Fitting an antibody to a plasmid stabilization protein

How can one binder satisfy a surface where oily side chains lie among charges of both signs? Covering the oily parts sheds water, but any charge buried along with them needs a partner. That is the problem posed by this site on a bacterial plasmid stabilization protein, which spans helix, strand and loop.

The target: MAQVRITDWCKSQKIPRLPTAMLPGFLKKLELLASDPFYGKPLRRDLARYRSVRLGRYRIVYRYQAETDTVWIVTVGIRKAGSRQDVYRELGRLLGGS

The starting antibody Fv: VH: EVQLVQSGAEVKKPGASVKVSCKASGFTYLFSTFHWVRQRPGQGLEWIGWILTYSGRTMFDPKFQGKARITVDASISTAYLELSRLRSDDTAVYYCSRGLFNYWGQGTLVTVSS VL: AVVMTQTPLSLPVTLGQPASISCKSSQSLLESGGNLLLNWFQQRPGQSPKRLIYLGSDRLSGVPDRFSGSGSGTDFTLKISRVEAEDLGVYYCWQQLRPRITFGQGTKLEIK

Co-folded model of the target and the binder:
Amino acid sequence: MAQVRITDWCKSQKIPRLPTAMLPGFLKKLELLASDPFYGKPLRRDLARYRSVRLGRYRIVYRYQAETDTVWIVTVGIRKAGSRQDVYRELGRLLGGS
Amino acid sequence: EVQLVQSGAEVKKPGASVKVSCKASGFTYLFSTFHWVRQRPGQGLEWIGWILTYSGRTMFDPKFQGKARITVDASISTAYLELSRLRSDDTAVYYCSRGLFNYWGQGTLVTVSS
Amino acid sequence: AVVMTQTPLSLPVTLGQPASISCKSSQSLLESGGNLLLNWFQQRPGQSPKRLIYLGSDRLSGVPDRFSGSGSGTDFTLKISRVEAEDLGVYYCWQQLRPRITFGQGTKLEIK
């Protein structure tokens, strides 16, 4: 239903690090998001603009831009609560910048 | 810039099948969905189903399950709707649409008469 | 299945006067992020439908501000503050909560 795009940062920094075995499932999830942009869980607090979908131990983080009918894939990373490598903590640092 | 061009009008007898095409142009998106929607004379819109272009996965309204078949040929950017066992009450304009109904084809009139 | 019910099915109007169209869903359209997954189409005579309102109340670009959408959970309203001739046609609500799409029956807006 929606078009699906991947941010330049995600394309350069995250997609190359995704294991090849995960790629078919990753693409299936992107197709799911095209048909149902609200499928993912909304994130909280300063990440409230974003949603996530589970892919095994990974999370695909995206934002739906409803006026243009576009799903933007922002990052994909491992969910490790309490870790600096945690996908949500990394996203928070990326958005906070400071 | 996105255009959906559908095949021409069809006249069929009861019991026959019809296949309507919908060619998309101007697309560069990684994934998208085609919908098929019909509108019988003087009536409202009825959603038939959708197809996901990457996987070919489909979903249908229950009243079209087993009656409608939706396919896509990605090499020519074309989706198809096939209806079987046509009855006179299948006479309608059949629309293809894409995205969250952001783009609509011009419609294809299918007339089923004995 | 989410059933969408519109009232009235036919709405006679006088140009320059307000119009109000009701849509009810059999299930709440409020998703976990707080969005109302209710949309409206406009179909002018002889034309394909086009999107009008999304997320219950947001107008697409180019839609005049005389159109407003509102609602909560299962009850939704499309209002036109002053009807113009170009507004005549059929209006449909539809839900985006479930992958299987369902439309309302349509409300025909026509001159008295």

Binder residues are marked heavy or light and numbered sequentially along each chain. Every structure and binding outcome here is computed, not measured. Each variant is built on, and compared with, the best design so far, the baseline.

Can you tell me whether heavy F34Y improves or worsens binding? It improves predicted binding and enters the baseline. Neither side chain at this CDR-H1 position steadily touches the target. Nearby, however, heavy Y29 gains contact with target R5, and heavy F31 forms a backbone-to-backbone hydrogen bond with target V4. The added hydroxyl may act indirectly, by settling the loop.

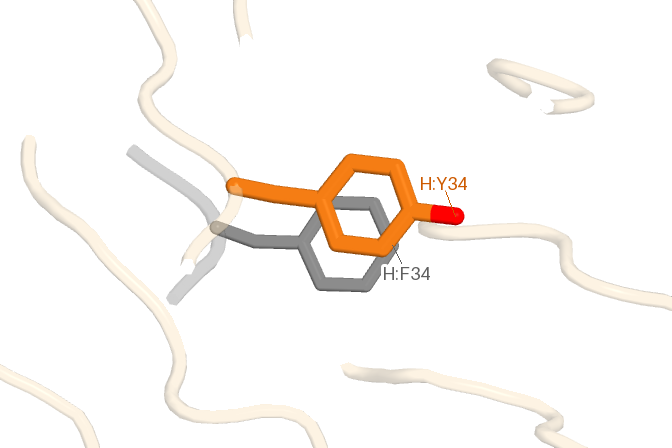
Heavy F34Y has no target residue near enough to draw; close-ups show old side chains in gray, new ones in orange and target residues in blue. Each close-up shows one of several predicted models, with close polar atoms joined by dashes; the text follows the consensus of the predictions, so the two can differ.

Light E31L: keep or toss? Toss; predicted binding is far worse. The CDR-L1 glutamate lies against target F38 and forms a salt bridge with target R51. With leucine, the antibody cannot be placed reliably. Leucine could suit a phenyl ring, but it cannot answer arginine's charge, which is the likely trouble.

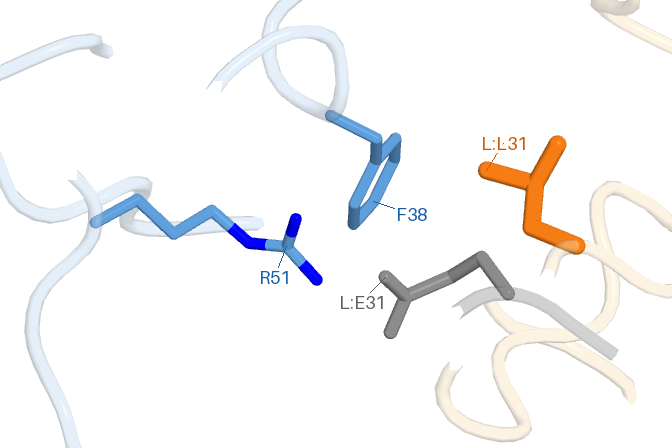
Light E31L, with target F38 and R51.

What is your call on heavy S32M: keep, cut or indifferent? Cut; modelled binding worsens. The CDR-H1 serine grazes target A2, while methionine finds no lasting contact. The longer chain apparently has no pocket to fill.

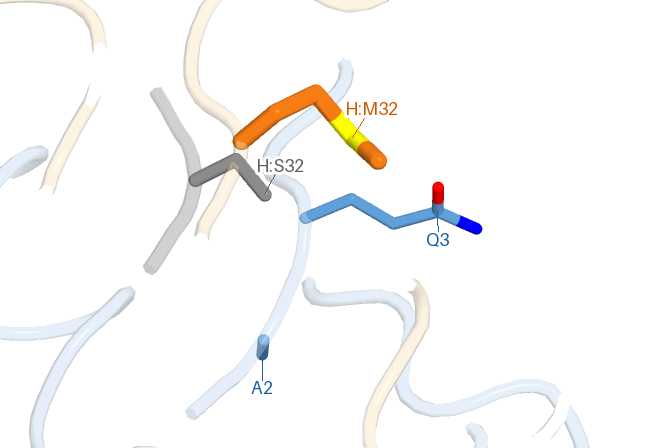
Heavy S32M, with target A2 and Q3.

Does heavy S32A/L52Y/R57Q help or hurt? It hurts predicted binding, and the pose shifts. Position 32 trades a faint touch of target A2 for one of Q3. In CDR-H2, position 52 leaves target E31 and S35 for M1 and A34, and position 57 drifts from the edge of target E31 to that of M1. Heavy L30 gains a hold on target V4 and I6, but heavy F31 and S55 let go of target E31. Loosening from that helix may be the cost, though no single edit can be blamed.

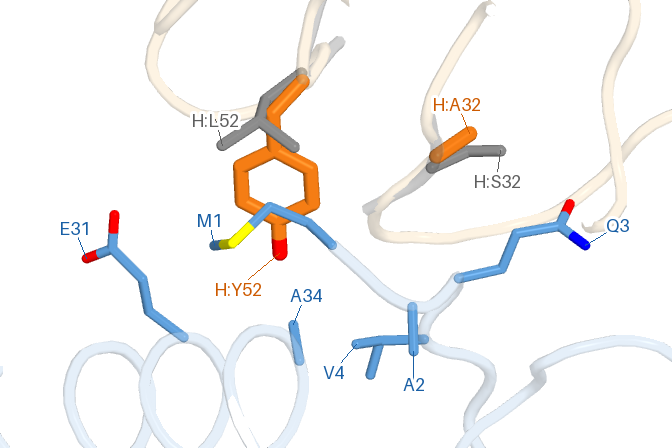
Heavy L52Y/S32A, with the old binder laid onto the new pose, beside target M1, A2, Q3, V4, E31 and A34.

Would you keep or toss light Y54R? Toss; computed binding is much worse. This framework tyrosine rests against target A66 and E67, and arginine leaves no dependable pose. A positive charge near a glutamate sounds attractive, but the loop seems to need the ring's flat surface.

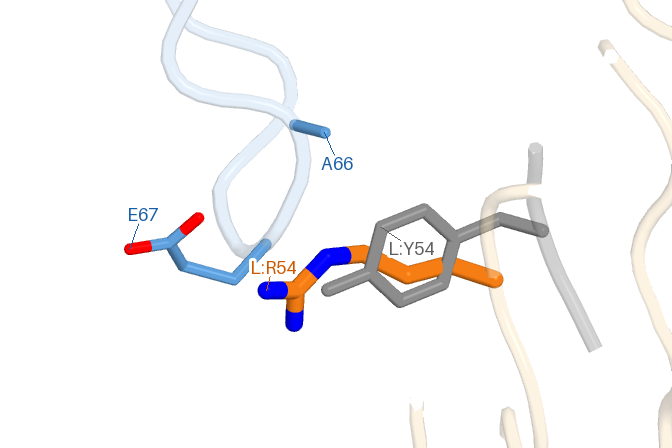
Light Y54R, with target A66 and E67.

Keep, cut or indifferent on heavy Y29N? Cut; binding is predicted to weaken. The CDR-H1 tyrosine spans target Q3 and R5. Asparagine hydrogen-bonds to target Q3 but no longer reaches R5, and the new bond probably cannot repay the lost coverage.

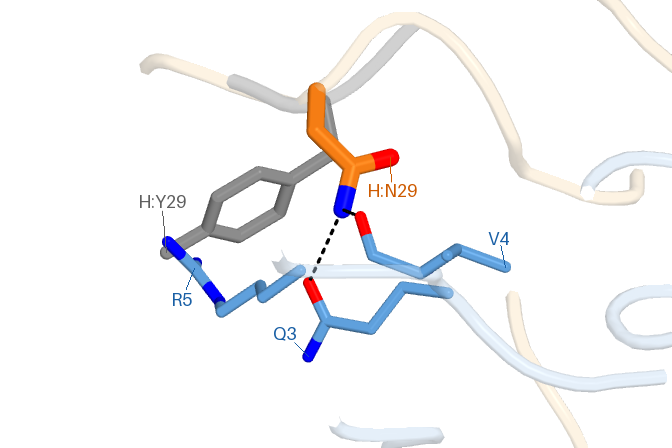
Heavy Y29N, with target Q3, V4 and R5.

Can you tell which way heavy Y54K moves binding? Downward, in the prediction. The CDR-H2 tyrosine leans on target E31, whereas lysine makes no steady contact. An opposite charge on a flexible chain does not guarantee a salt bridge.

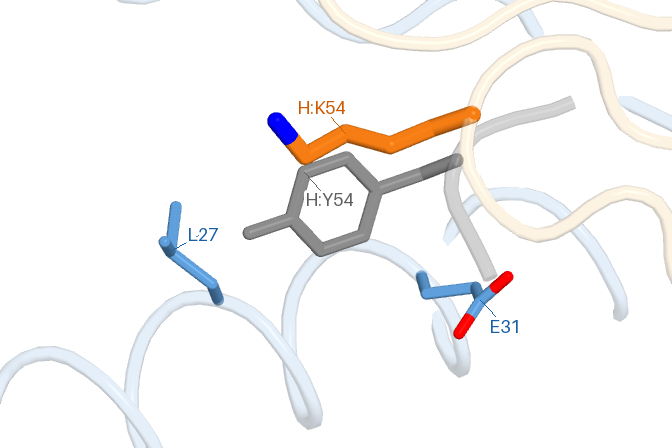
Heavy Y54K, with target L27 and E31.

Light P99G: keep or toss? Keep; predicted binding improves greatly, and this becomes the baseline. The CDR-L3 proline has no steady target contact, while glycine just brushes target M1, S35 and D36. Light Q96 even loses a hydrogen bond to target Y64. These contacts hardly explain the gain; removing proline's rigid ring may let the loop sit more comfortably.

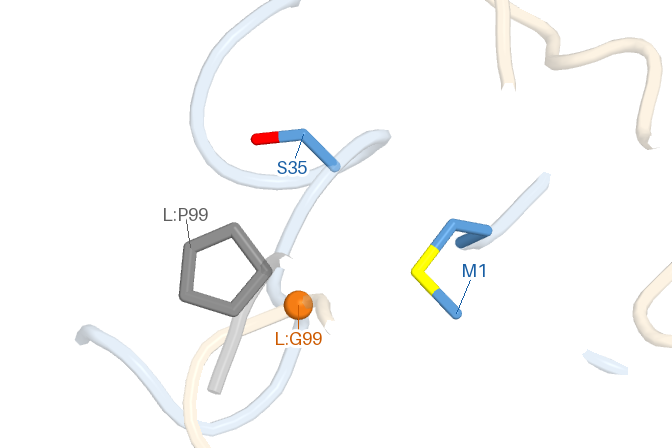
Light P99G, with target M1 and S35.

What is your call on heavy Y54R/G99Q with light D58N? Keep; modelled binding improves, and all three edits go forward. Where tyrosine only lay against target E31, heavy R54 forms a salt bridge with it and reaches target L27. Arginine's broad, flat tip may manage what lysine could not. In CDR-H3, glycine merely skimmed target D69, but heavy Q99 meets target Q3 and hydrogen-bonds to the T68 backbone. Light 58, in CDR-L2, has no steady contact either way. The credit belongs to the set.

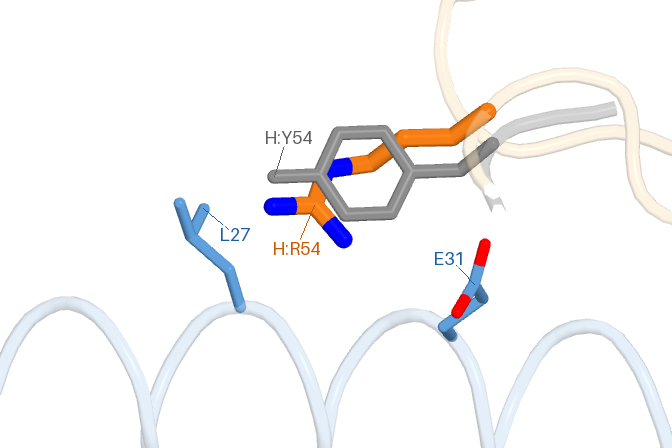
Heavy Y54R, with target L27 and E31.

Does heavy Q99R improve or worsen binding? Neither; the prediction is about level, so glutamine stays. Arginine preserves the contact with target Q3 and the bond to the T68 backbone, and adds a hydrogen bond to target T70. Such a bond may only replace one to water.

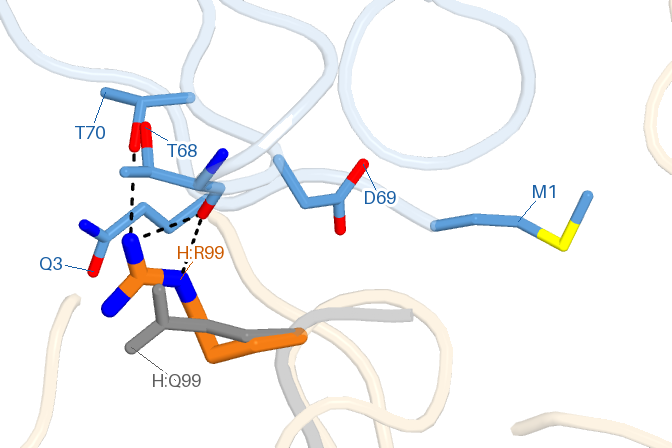
Heavy Q99R, with target M1, Q3, T68, D69 and T70.

Keep or toss light G99S? Either; computed binding hardly moves, and the baseline retains glycine. Faint contacts give way to a hydrogen bond with the backbone of target S35, a residue that heavy R57 now bonds to as well. A small side chain appears to fit without adding much.

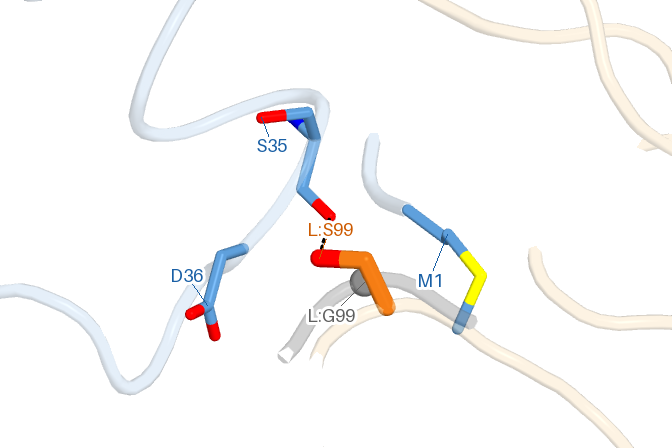
Light G99S, with target M1, S35 and D36.

How would you call heavy F31Y/S32P with light G99L? Cut; predicted binding falls sharply. Heavy F31 nestles among target V4, L27, L30 and E31. Tyrosine gains a hydrogen bond to the target L27 backbone but loses the backbone pairing with V4. Proline gives up serine's contact with target Q3, and leucine presses on target S35 and D36, which glycine only brushed. Heavy R54 also loses its salt bridge. A distorted CDR-H1 and a crowded CDR-L3 are both plausible causes.

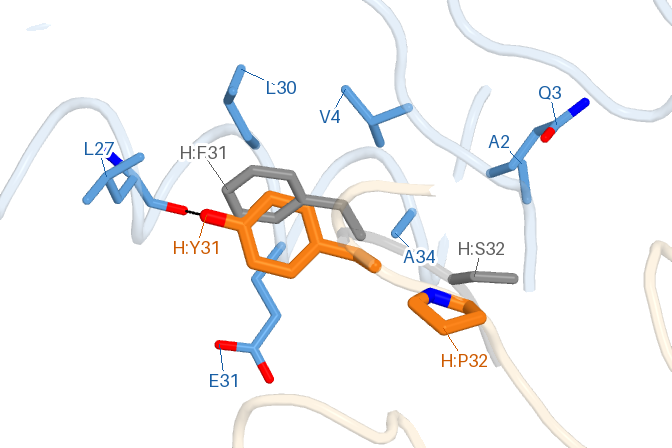
Heavy F31Y/S32P, with target A2, Q3, V4, L27, L30, E31 and A34.

Is light S61N better or worse for binding? Neither; it looks neutral in the model, and serine remains. Both residues make a backbone hydrogen bond from CDR-L2 to target E67, so the side chain probably matters little.

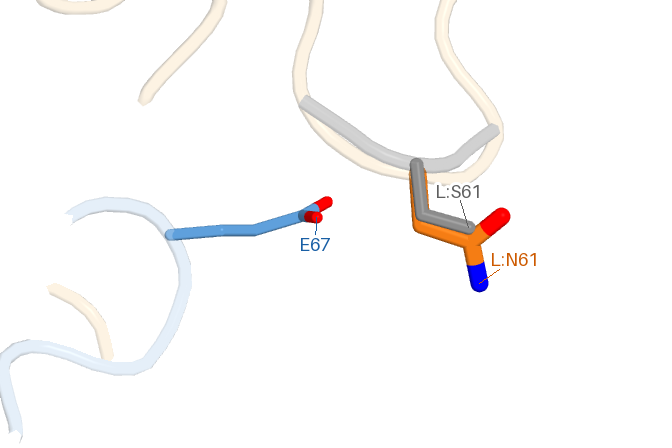
Light S61N, with target E67.

Heavy Y29D/F31L with light N35V: keep or toss? Toss; expected binding worsens. Aspartate still touches target Q3 and replaces tyrosine's contact and hydrogen bond at target R5 with a salt bridge. Leucine keeps the backbone pairing with target V4 but exchanges target L27 for A34. In CDR-L1, valine meets target F38 just as asparagine did. Losing two aromatic rings may outweigh the new charge pair, though the edits are not separated.

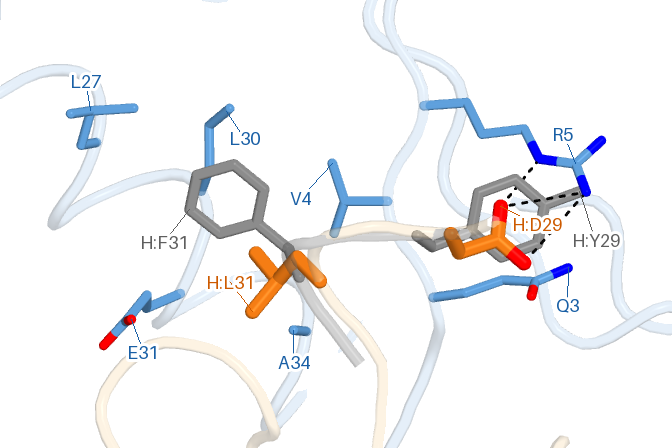
Heavy F31L/Y29D, with target Q3, V4, R5, L27, L30, E31 and A34.

Keep, cut or indifferent on light E31Y/S61H/G99K? Cut; modelled binding is far worse. Tyrosine stays against target F38 and hydrogen-bonds to target D36, but the salt bridge to target R51 is gone. Histidine preserves the backbone bond to target E67, while lysine sits more firmly against target S35 than glycine did. The missing bridge echoes light E31L, although the other edits may contribute.

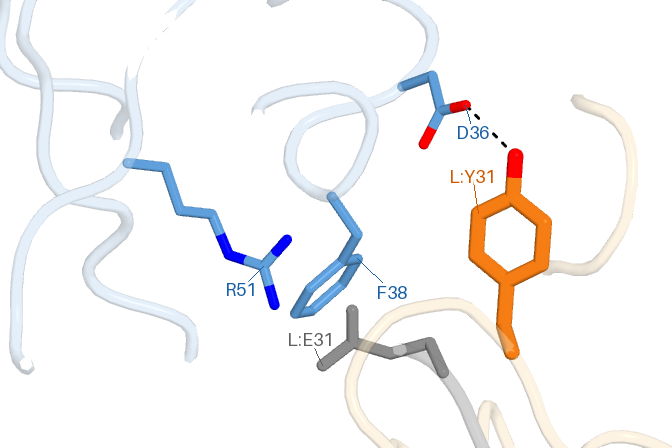
Light E31Y, with target D36, F38 and R51.

Can you tell me what heavy Q99P/N102E with light Q96I does to binding? It worsens it greatly, by prediction. In CDR-H3, proline touches target A2, Q3 and D69 but lacks glutamine's bond to the T68 backbone. Glutamate rests against target T68, abandoning asparagine's bond to the E67 backbone. In CDR-L3, isoleucine settles on target M1, where glutamine grazed M1, F38 and Y64. Removing hydrogen-bond donors and bringing a negative charge to an acidic loop probably both hurt.

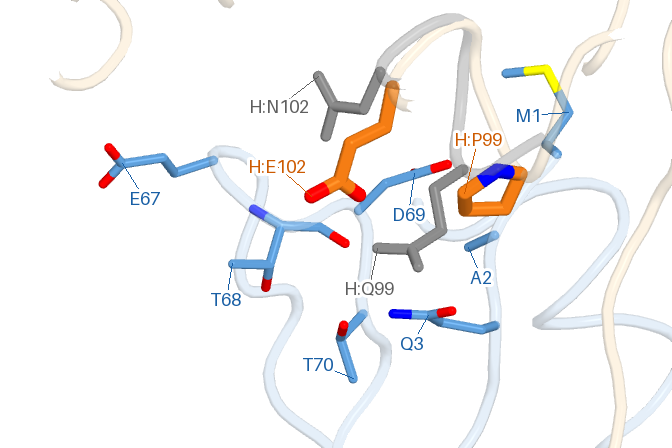
Heavy Q99P/N102E, with target M1, A2, Q3, E67, T68, D69 and T70.

Would you keep or toss heavy S55H with light G33D/R98Y? Toss; predicted binding is much poorer, and no trustworthy pose emerges. In the baseline, heavy S55 in CDR-H2 bonds to target E31 through both backbone and side chain. Light G33 in CDR-L1 skims target P42 and R51, and light R98 in CDR-L3 skims target D36. Bulk replacing the serine or glycine could cause crowding, but without a pose the cause stays open.

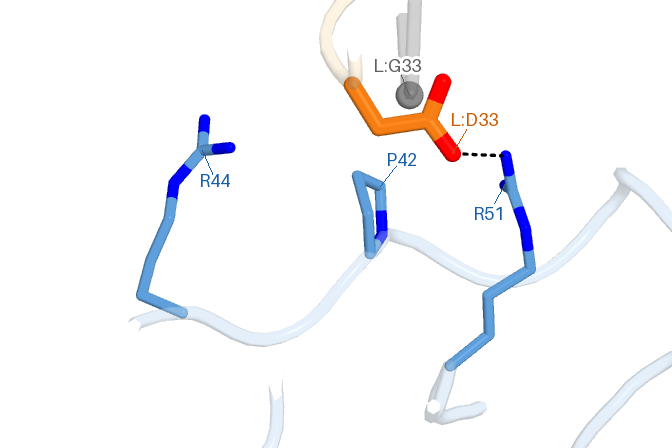
Light G33D, with target P42, R44 and R51.

And your call on heavy L100F? Cut; computed binding worsens. Like leucine, phenylalanine in this CDR-H3 position contacts target M1 and D69 and makes a backbone hydrogen bond to D69. Yet heavy R54 loses its salt bridge with target E31, so the larger ring may nudge the wider interface out of line.

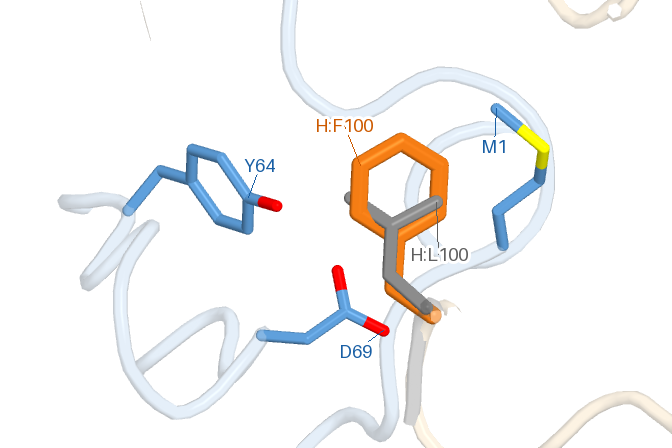
Heavy L100F, with target M1, Y64 and D69.

The best design therefore carries heavy F34Y/Y54R/G99Q and light D58N/P99G. It is predicted to bind far better than the start, with a confidently modelled interface.

Its sequence: VH: EVQLVQSGAEVKKPGASVKVSCKASGFTYLFSTYHWVRQRPGQGLEWIGWILTRSGRTMFDPKFQGKARITVDASISTAYLELSRLRSDDTAVYYCSRQLFNYWGQGTLVTVSS VL: AVVMTQTPLSLPVTLGQPASISCKSSQSLLESGGNLLLNWFQQRPGQSPKRLIYLGSNRLSGVPDRFSGSGSGTDFTLKISRVEAEDLGVYYCWQQLRGRITFGQGTKLEIK

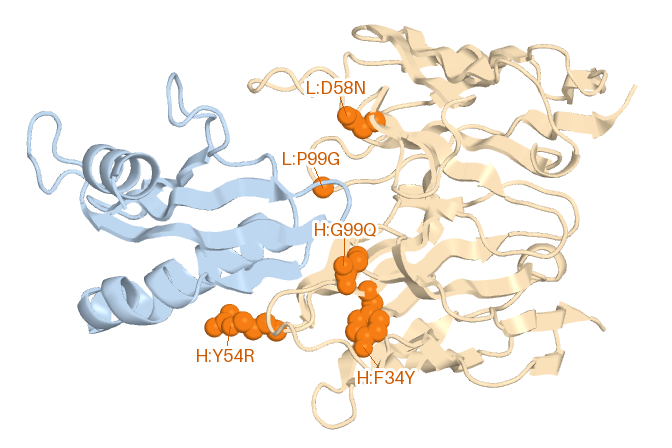
The final complex, with the target pale blue, the binder pale orange and side chains that differ from the start as orange spheres.

So what does this target want? The predictions favor aromatic rings at heavy 29 over target Q3 and R5, at heavy 31 among target V4, L27 and L30, and at light 54 against target A66 and E67. They favor glutamate at light 31 for target R51, and they accommodate arginine at heavy 54 and serine at heavy 55 around target E31. Heavy 99 suits a long hydrogen-bond donor that reaches the target T68 backbone, and heavy 100 suits leucine beside target M1. Behind the contacts, they favor tyrosine at heavy 34 and a small, non-proline residue at light 99.

They discourage extra bulk at heavy 32 and 100, lysine at heavy 54, and losing the acid at light 31. Above all, they caution against giving up a well-seated ring merely because a new charge or hydrogen bond looks complementary.